# Design review: a nanobody against UPF0367 protein Pro_0144

The starting design is a 119-residue nanobody that sits across a helix and the adjoining strands of its target, the bacterial UPF0367 protein Pro_0144.

Starting design: QVQLVESGGGVVQPGRSLRLSCAASGFTFSNYFMGWYRQAPGKQRELVAYINLDGSTTRYADSVKGRFTISRDNSKNTMYLQMNSLKPEDTAVYYCARQDAFTGKWNYWGQGTQVTVSS

Target: MYLIELALKLSPLPLSVQRKKLEDAKALYNQLKESLKKGDPRLLEISCEQVEDKKIAVLVSEVLAVQMYEKTAGAGGNRRPGFSFDE

Co-folded model of the target and the binder:
Amino acid sequence: MYLIELALKLSPLPLSVQRKKLEDAKALYNQLKESLKKGDPRLLEISCEQVEDKKIAVLVSEVLAVQMYEKTAGAGGNRRPGFSFDE
Amino acid sequence: QVQLVESGGGVVQPGRSLRLSCAASGFTFSNYFMGWYRQAPGKQRELVAYINLDGSTTRYADSVKGRFTISRDNSKNTMYLQMNSLKPEDTAVYYCARQDAFTGKWNYWGQGTQVTVSS
């Protein structure tokens, strides 16, 4: 299970979606980078594989960074290895 | 401008071979899963095969497994479908398709190329 996280310029709360397979996560990550480079589309909708009804819509101009990593199975912690709010 | 242009269709006798090509432009080809769909008269469009980013993983519909081979050449922005041992049941319009990784949908299509297998 792979997590794709988007850090926003003006919000401490990242947005995230999940992909089950590494190849699908890579495709999403690479296509996100394309959109960030072009600034197009202006509004981008992304679905989540793990939560069927979860969709996020983000203004591309407001995305600061994108991170992809494997989600560890069985971890019950609320903290993730991605972006941090602590400091 | 995203463009997908299929070619290589035609009329052939059963047991013969055809090779379809899909020329892609207007996007970074190597960042996208690609696939072939077909639609026979009076039937729903069905997935025939798809291929991952670098071509290392391929998937086929059961009806074509062992007879069709999907491939891609990222340096030429081209995907191929080698169709061997063609049957009348393979008669359809064949479409090149690109997958949208944001939603997982196959939402970009070419105009299609006709393949007719008949005596």

Numbering runs sequentially along each chain, without an antibody scheme. All structures and binding changes here are predictions, not measurements.

The binder's CDR1 follows the target helix as far as Glu34, and CDR2 meets it around target Glu23. CDR3 sets Ala101 against the helix and Phe102 between helix and strand. Each round edits the working design, the best binder so far.

## Round 1: serine in place of Asp54

Asp54 in CDR2 lies near the like charge of target Glu23. Here serine is examined, and predicted binding is enhanced. Ser54 hardly meets Glu23, so relief of repulsion is the likely benefit. The edit is kept.

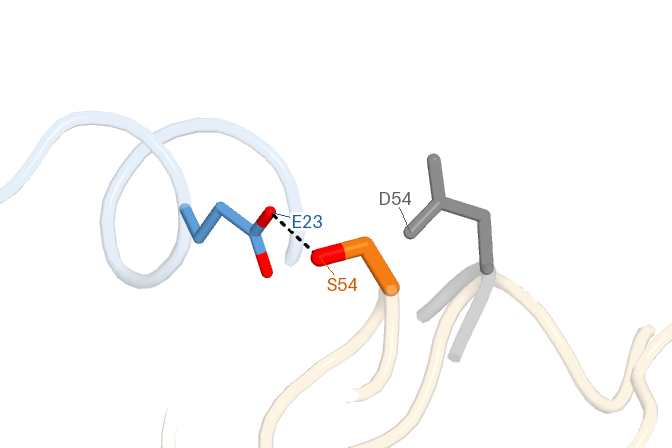
Serine (orange) in place of Asp54 (gray), with target Glu23 (blue). These views use one predicted model apiece and draw its polar contacts as dashes; the text goes by what most predictions agree on, which may be fewer bonds.

## Round 2: glutamine in place of Leu53

Leu53 in CDR2 rests against target Glu23, Lys26 and Ala27, and its backbone hydrogen-bonds to Glu23. Glutamine is evaluated, and the computed call is strongly unfavorable. No reliable binding arrangement emerges, perhaps because a polar amide poorly replaces leucine's nonpolar packing. Leu53 stays.

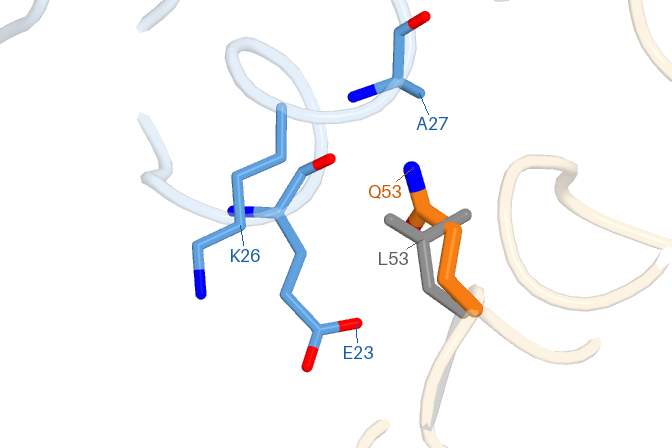
Glutamine in place of Leu53, overlaid on the earlier pose, with target Glu23, Lys26 and Ala27.

## Round 3: tryptophan in place of Tyr32

Tyr32 in CDR1 lies against target Gln31 and Glu34, hydrogen-bonding to the latter. The tryptophan variant shows greatly reduced predicted binding. Its placement is uncertain, but the larger ring may fit badly and lacks tyrosine's hydroxyl. The edit is dropped.

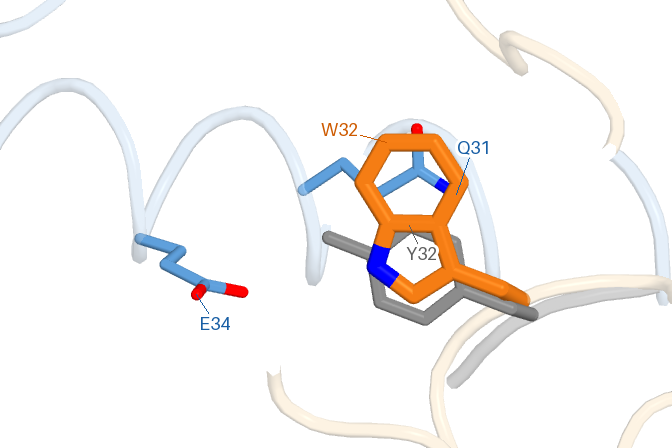
Tryptophan in place of Tyr32, with target Gln31 and Glu34.

## Round 4: serine in place of Ala101

Ala101 in CDR3 nestles against target Ala27, Leu28 and Gln31, while its backbone hydrogen-bonds to Arg19 and Gln31. If serine is introduced, binding is expected to weaken sharply. The complex cannot be modelled confidently; burying a hydroxyl in this largely nonpolar spot may be costly. Ala101 stays.

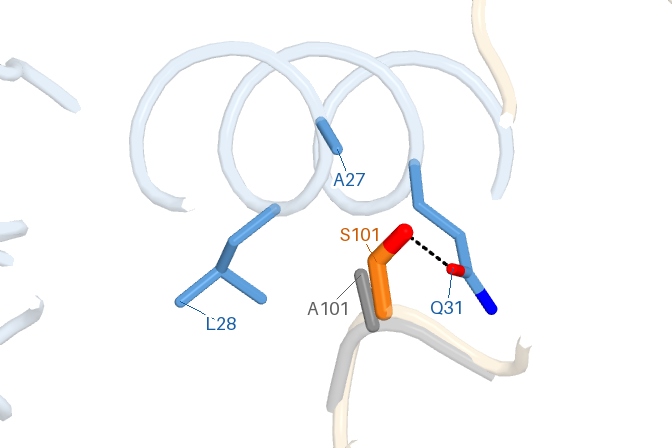
Serine in place of Ala101, with target Ala27, Leu28 and Gln31.

## Round 5: phenylalanine in place of Tyr32

Tyr32 touches target Gln31 and hydrogen-bonds to Glu34. Once phenylalanine is in the sequence, predicted affinity is lower. The ring still meets Gln31 but loses Glu34, suggesting that the hydroxyl's bond to the carboxylate matters. Tyrosine is retained.

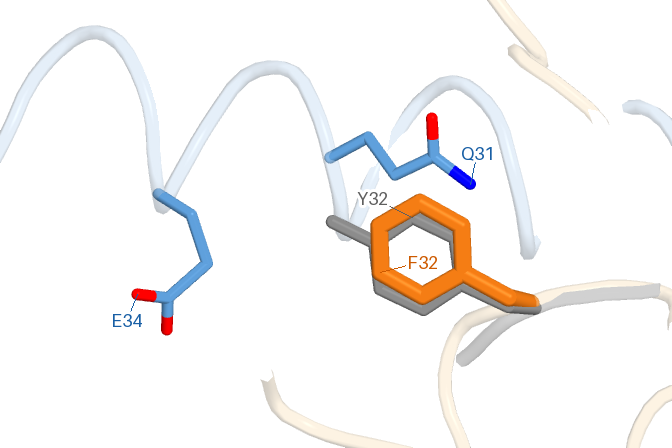
Phenylalanine in place of Tyr32, with target Gln31 and Glu34.

## Round 6: tyrosine in place of Asn52

Asn52 in CDR2 touches and hydrogen-bonds to target Glu23. Tyrosine is examined here, and modelled binding is diminished. Tyr52 leans on Glu23 without the bond, so the likely cost is a polar interaction left unreplaced. The edit is dropped.

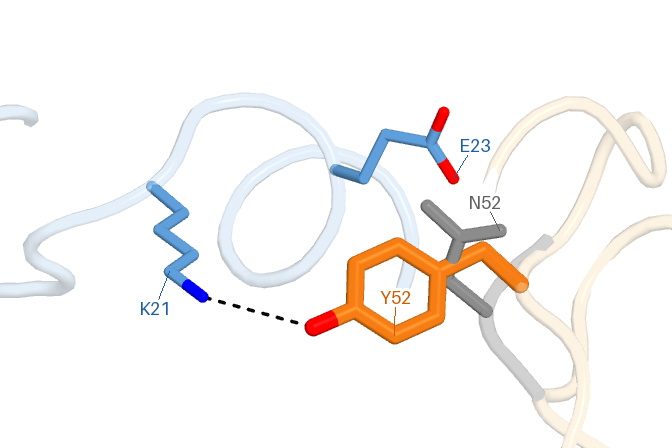
Tyrosine in place of Asn52, with target Lys21 and Glu23.

## Round 7: tyrosine in place of Phe102

Phe102 in CDR3 sits among target Leu28, Gln31, Leu32, Leu44 and Ile46, its backbone hydrogen-bonding to Arg19 and Ser47. Tyrosine is evaluated, and the prediction is unfavorable. Tyr102 keeps these contacts and adds hydrogen bonds to target Ser35 and the backbone of Gln31 and Leu32. These may not repay stripping water from a hydroxyl that enters a hydrophobic pocket. Phe102 stays.

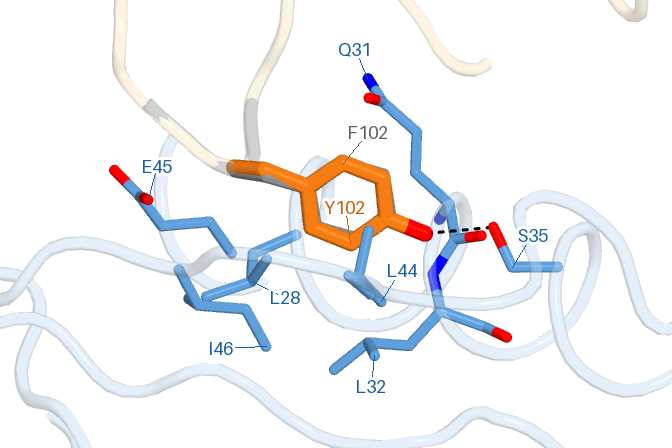
Tyrosine in place of Phe102, with target Leu28, Gln31, Leu32, Ser35, Leu44 and Ile46.

## Round 8: tryptophan in place of Phe102

Phe102 occupies the pocket between the target helix and the strand bearing Leu44 and Ile46. The tryptophan variant shows much weaker computed binding. It finds no dependable pose, plausibly because the double ring is too bulky. The working design is unchanged.

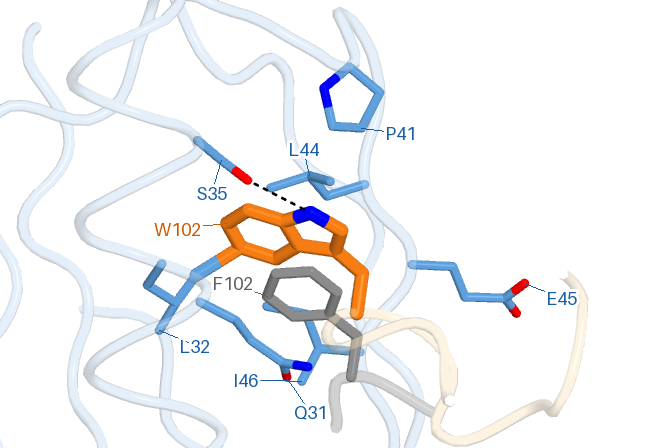
Tryptophan in place of Phe102, with target Gln31, Leu32, Ser35, Pro41, Leu44 and Ile46.

## Round 9: histidine in place of Gln99

Gln99 in CDR3 only grazes target Gln31. If histidine is introduced, binding is predicted to weaken. His99 is just as peripheral. Elsewhere, binder Thr28 gains a hydrogen bond to target Glu34, the binder's Thr103 backbone gains one to target Ser47, and binder Asn31 loses one to target Asn30. These shifts do not clearly explain the result. Gln99 stays.

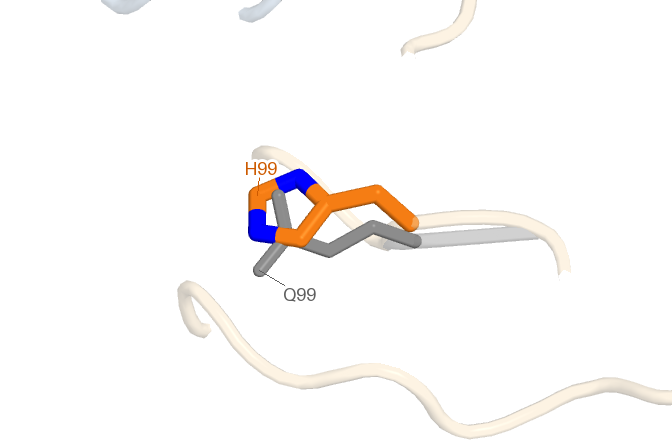
Histidine in place of Gln99, with no target residue near enough to draw.

## Round 10: leucine in place of Ala101

Ala101 fits against target Ala27, Leu28 and Gln31. Once leucine is in the sequence, expected affinity is far lower. No convincing pose results. Since polar serine and nonpolar leucine both fare badly, space is probably limiting. Alanine is retained.

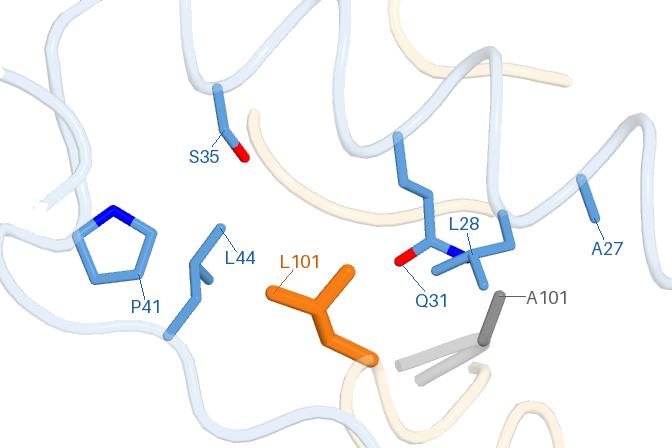
Leucine in place of Ala101, with target Ala27, Leu28, Gln31, Ser35, Pro41 and Leu44.

## Round 11: glutamine in place of Gly104

Gly104 in CDR3 makes no lasting contact with the target. Here glutamine is examined, and computed binding is enhanced. Gln104 reaches target Arg19 and Glu49 and hydrogen-bonds to the latter, probably helping by extending the interface onto polar surface. The edit joins the working design.

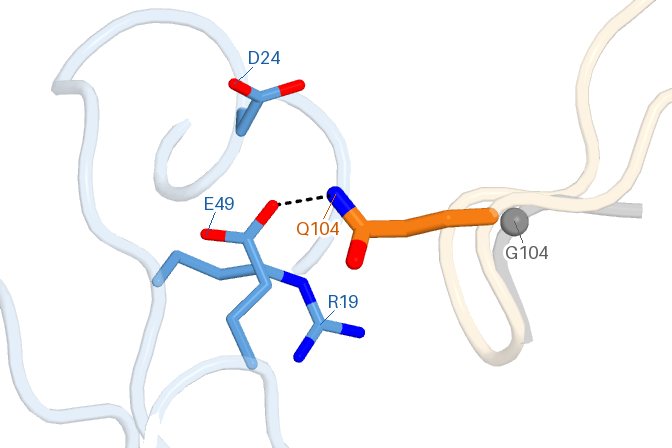
Glutamine in place of Gly104, with target Arg19, Asp24 and Glu49.

## Round 12: lysine in place of Asn52

Asn52 rests on target Glu23 and hydrogen-bonds to it. Lysine is evaluated, and the predicted effect is favorable. Lys52 still touches Glu23 but trades the bond for a salt bridge with target Asp24. On the binder, Thr57 gains a hydrogen bond to Glu23, Leu53 stops packing against it, and Arg59 is no longer close to target Lys21. Matching the acidic patch with a positive charge likely helps, as may these shifts. The edit is kept.

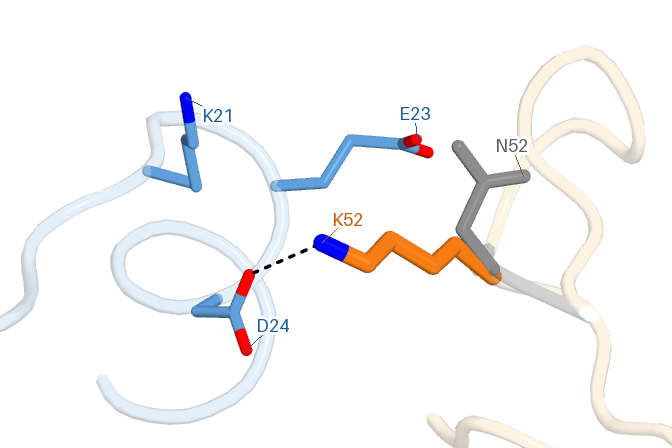
Lysine in place of Asn52, with target Lys21, Glu23 and Asp24.

## Round 13: tyrosine in place of Phe33

Phe33 in CDR1 covers target Glu23, Asp24 and Ala27. The tyrosine variant shows reduced predicted binding. Tyr33 keeps that packing and hydrogen-bonds to Asp24 and the backbone of both acidic residues. Binder Leu53 shifts its packing from target Lys26 to Glu23, and binder Asn31 loses its bond to target Asn30. Hydroxyl burial or these rearrangements may outweigh the new bonds. Phe33 stays.

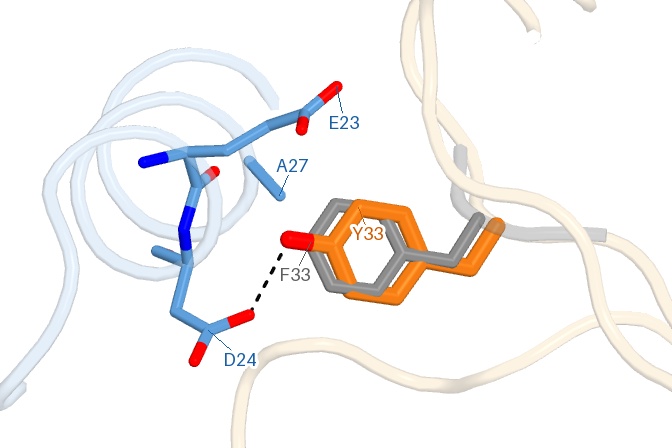
Tyrosine in place of Phe33, with target Glu23, Asp24 and Ala27.

## Round 14: leucine in place of Phe102

Phe102 contacts target Leu28, Gln31, Leu32, Leu44 and Ile46. If leucine is introduced, binding is expected to stay about the same. Leu102 preserves the packing and the backbone bonds, suggesting that the pocket needs a fitting hydrophobic group but not necessarily a ring. The working design keeps phenylalanine.

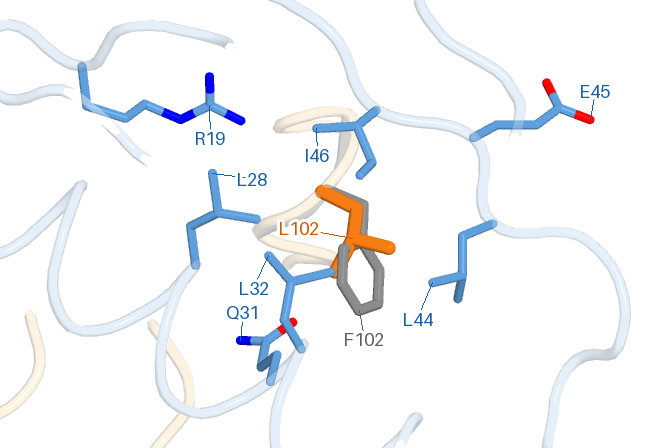
Leucine in place of Phe102, with target Arg19, Leu28, Gln31, Leu32, Leu44 and Ile46.

## Round 15: serine in place of Gln99

Gln99 has only marginal contact with target Gln31. Once serine is in the sequence, modelled affinity is lower. Ser99 also just brushes Gln31, so contacts offer no explanation; glutamine may instead support the shape of CDR3. The edit is dropped.

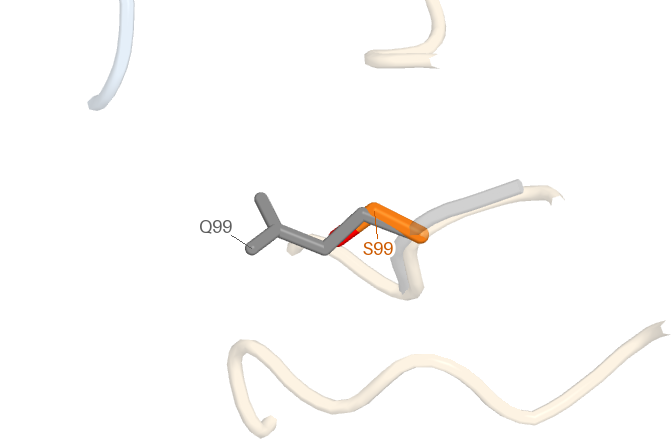
Serine in place of Gln99, with no target residue near enough to draw.

## Round 16: valine in place of Ser54

Ser54 now hydrogen-bonds through its backbone to target Glu23. Valine is examined, and predicted binding is essentially unaffected. The backbone bond persists, consistent with the earlier gain here coming from charge removal. Ser54 stays.

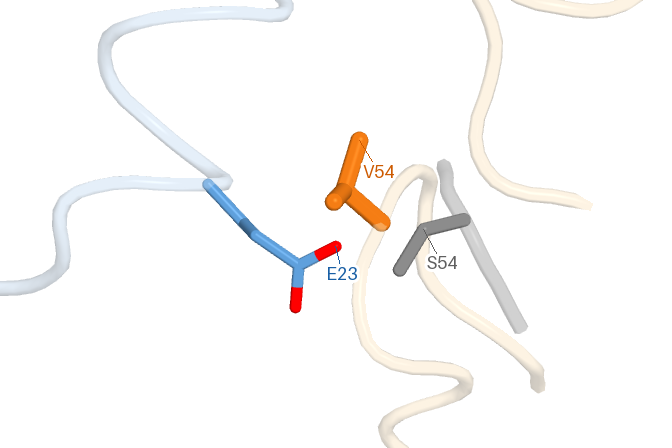
Valine in place of Ser54, with target Glu23.

## Round 17: arginine in place of Ser56

Ser56 in CDR2 scarcely reaches target Glu23. Arginine is evaluated, and the computed call is neutral. Arg56 finds no stable partner on the target, which probably leaves its charge with little to contribute. The edit is not adopted.

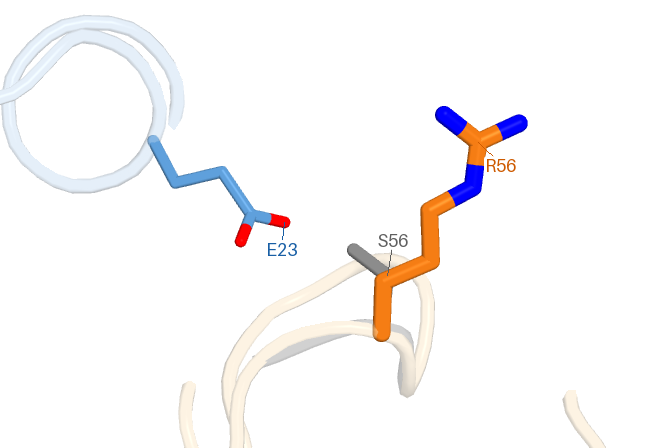
Arginine in place of Ser56, with target Glu23.

## The design with Lys52, Ser54 and Gln104

The best design comes from round 12 and carries lysine in place of Asn52, serine in place of Asp54 and glutamine in place of Gly104. Its interface is modelled confidently, and it is predicted to bind far better than the start.

Final design: QVQLVESGGGVVQPGRSLRLSCAASGFTFSNYFMGWYRQAPGKQRELVAYIKLSGSTTRYADSVKGRFTISRDNSKNTMYLQMNSLKPEDTAVYYCARQDAFTQKWNYWGQGTQVTVSS

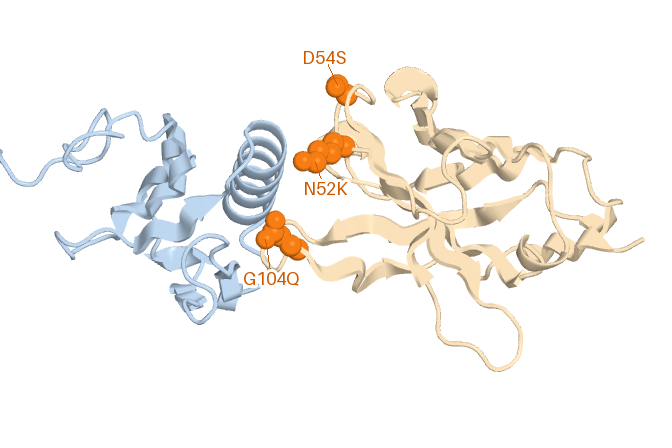
The final complex, with the target pale blue, the binder pale orange and the changed side chains as orange spheres.

## What this target wants from a binder

The predictions favor a snug CDR3 anchor, held by backbone hydrogen bonds to target Arg19, Gln31 and Ser47. That means small alanine at binder position 101, and phenylalanine or leucine at 102. Along the helix, they favor the binder's nonpolar Phe33 and Leu53, with Tyr32 offering its hydroxyl to target Glu34.

Near target Glu23 and Asp24, they favor lysine at binder position 52 and an uncharged residue at 54, while arginine at 56 adds nothing evident. Glutamine is preferred at binder position 104, where it reaches target Glu49, and at 99 despite scant contact.

The predictions argue against enlarging binder Ala101, tryptophan at 32 or 102, glutamine at 53, tyrosine at 52 and an acid at 54. They also disfavor adding a hydroxyl to the ring at 33 or 102, where extra hydrogen bonds come with weaker predicted binding.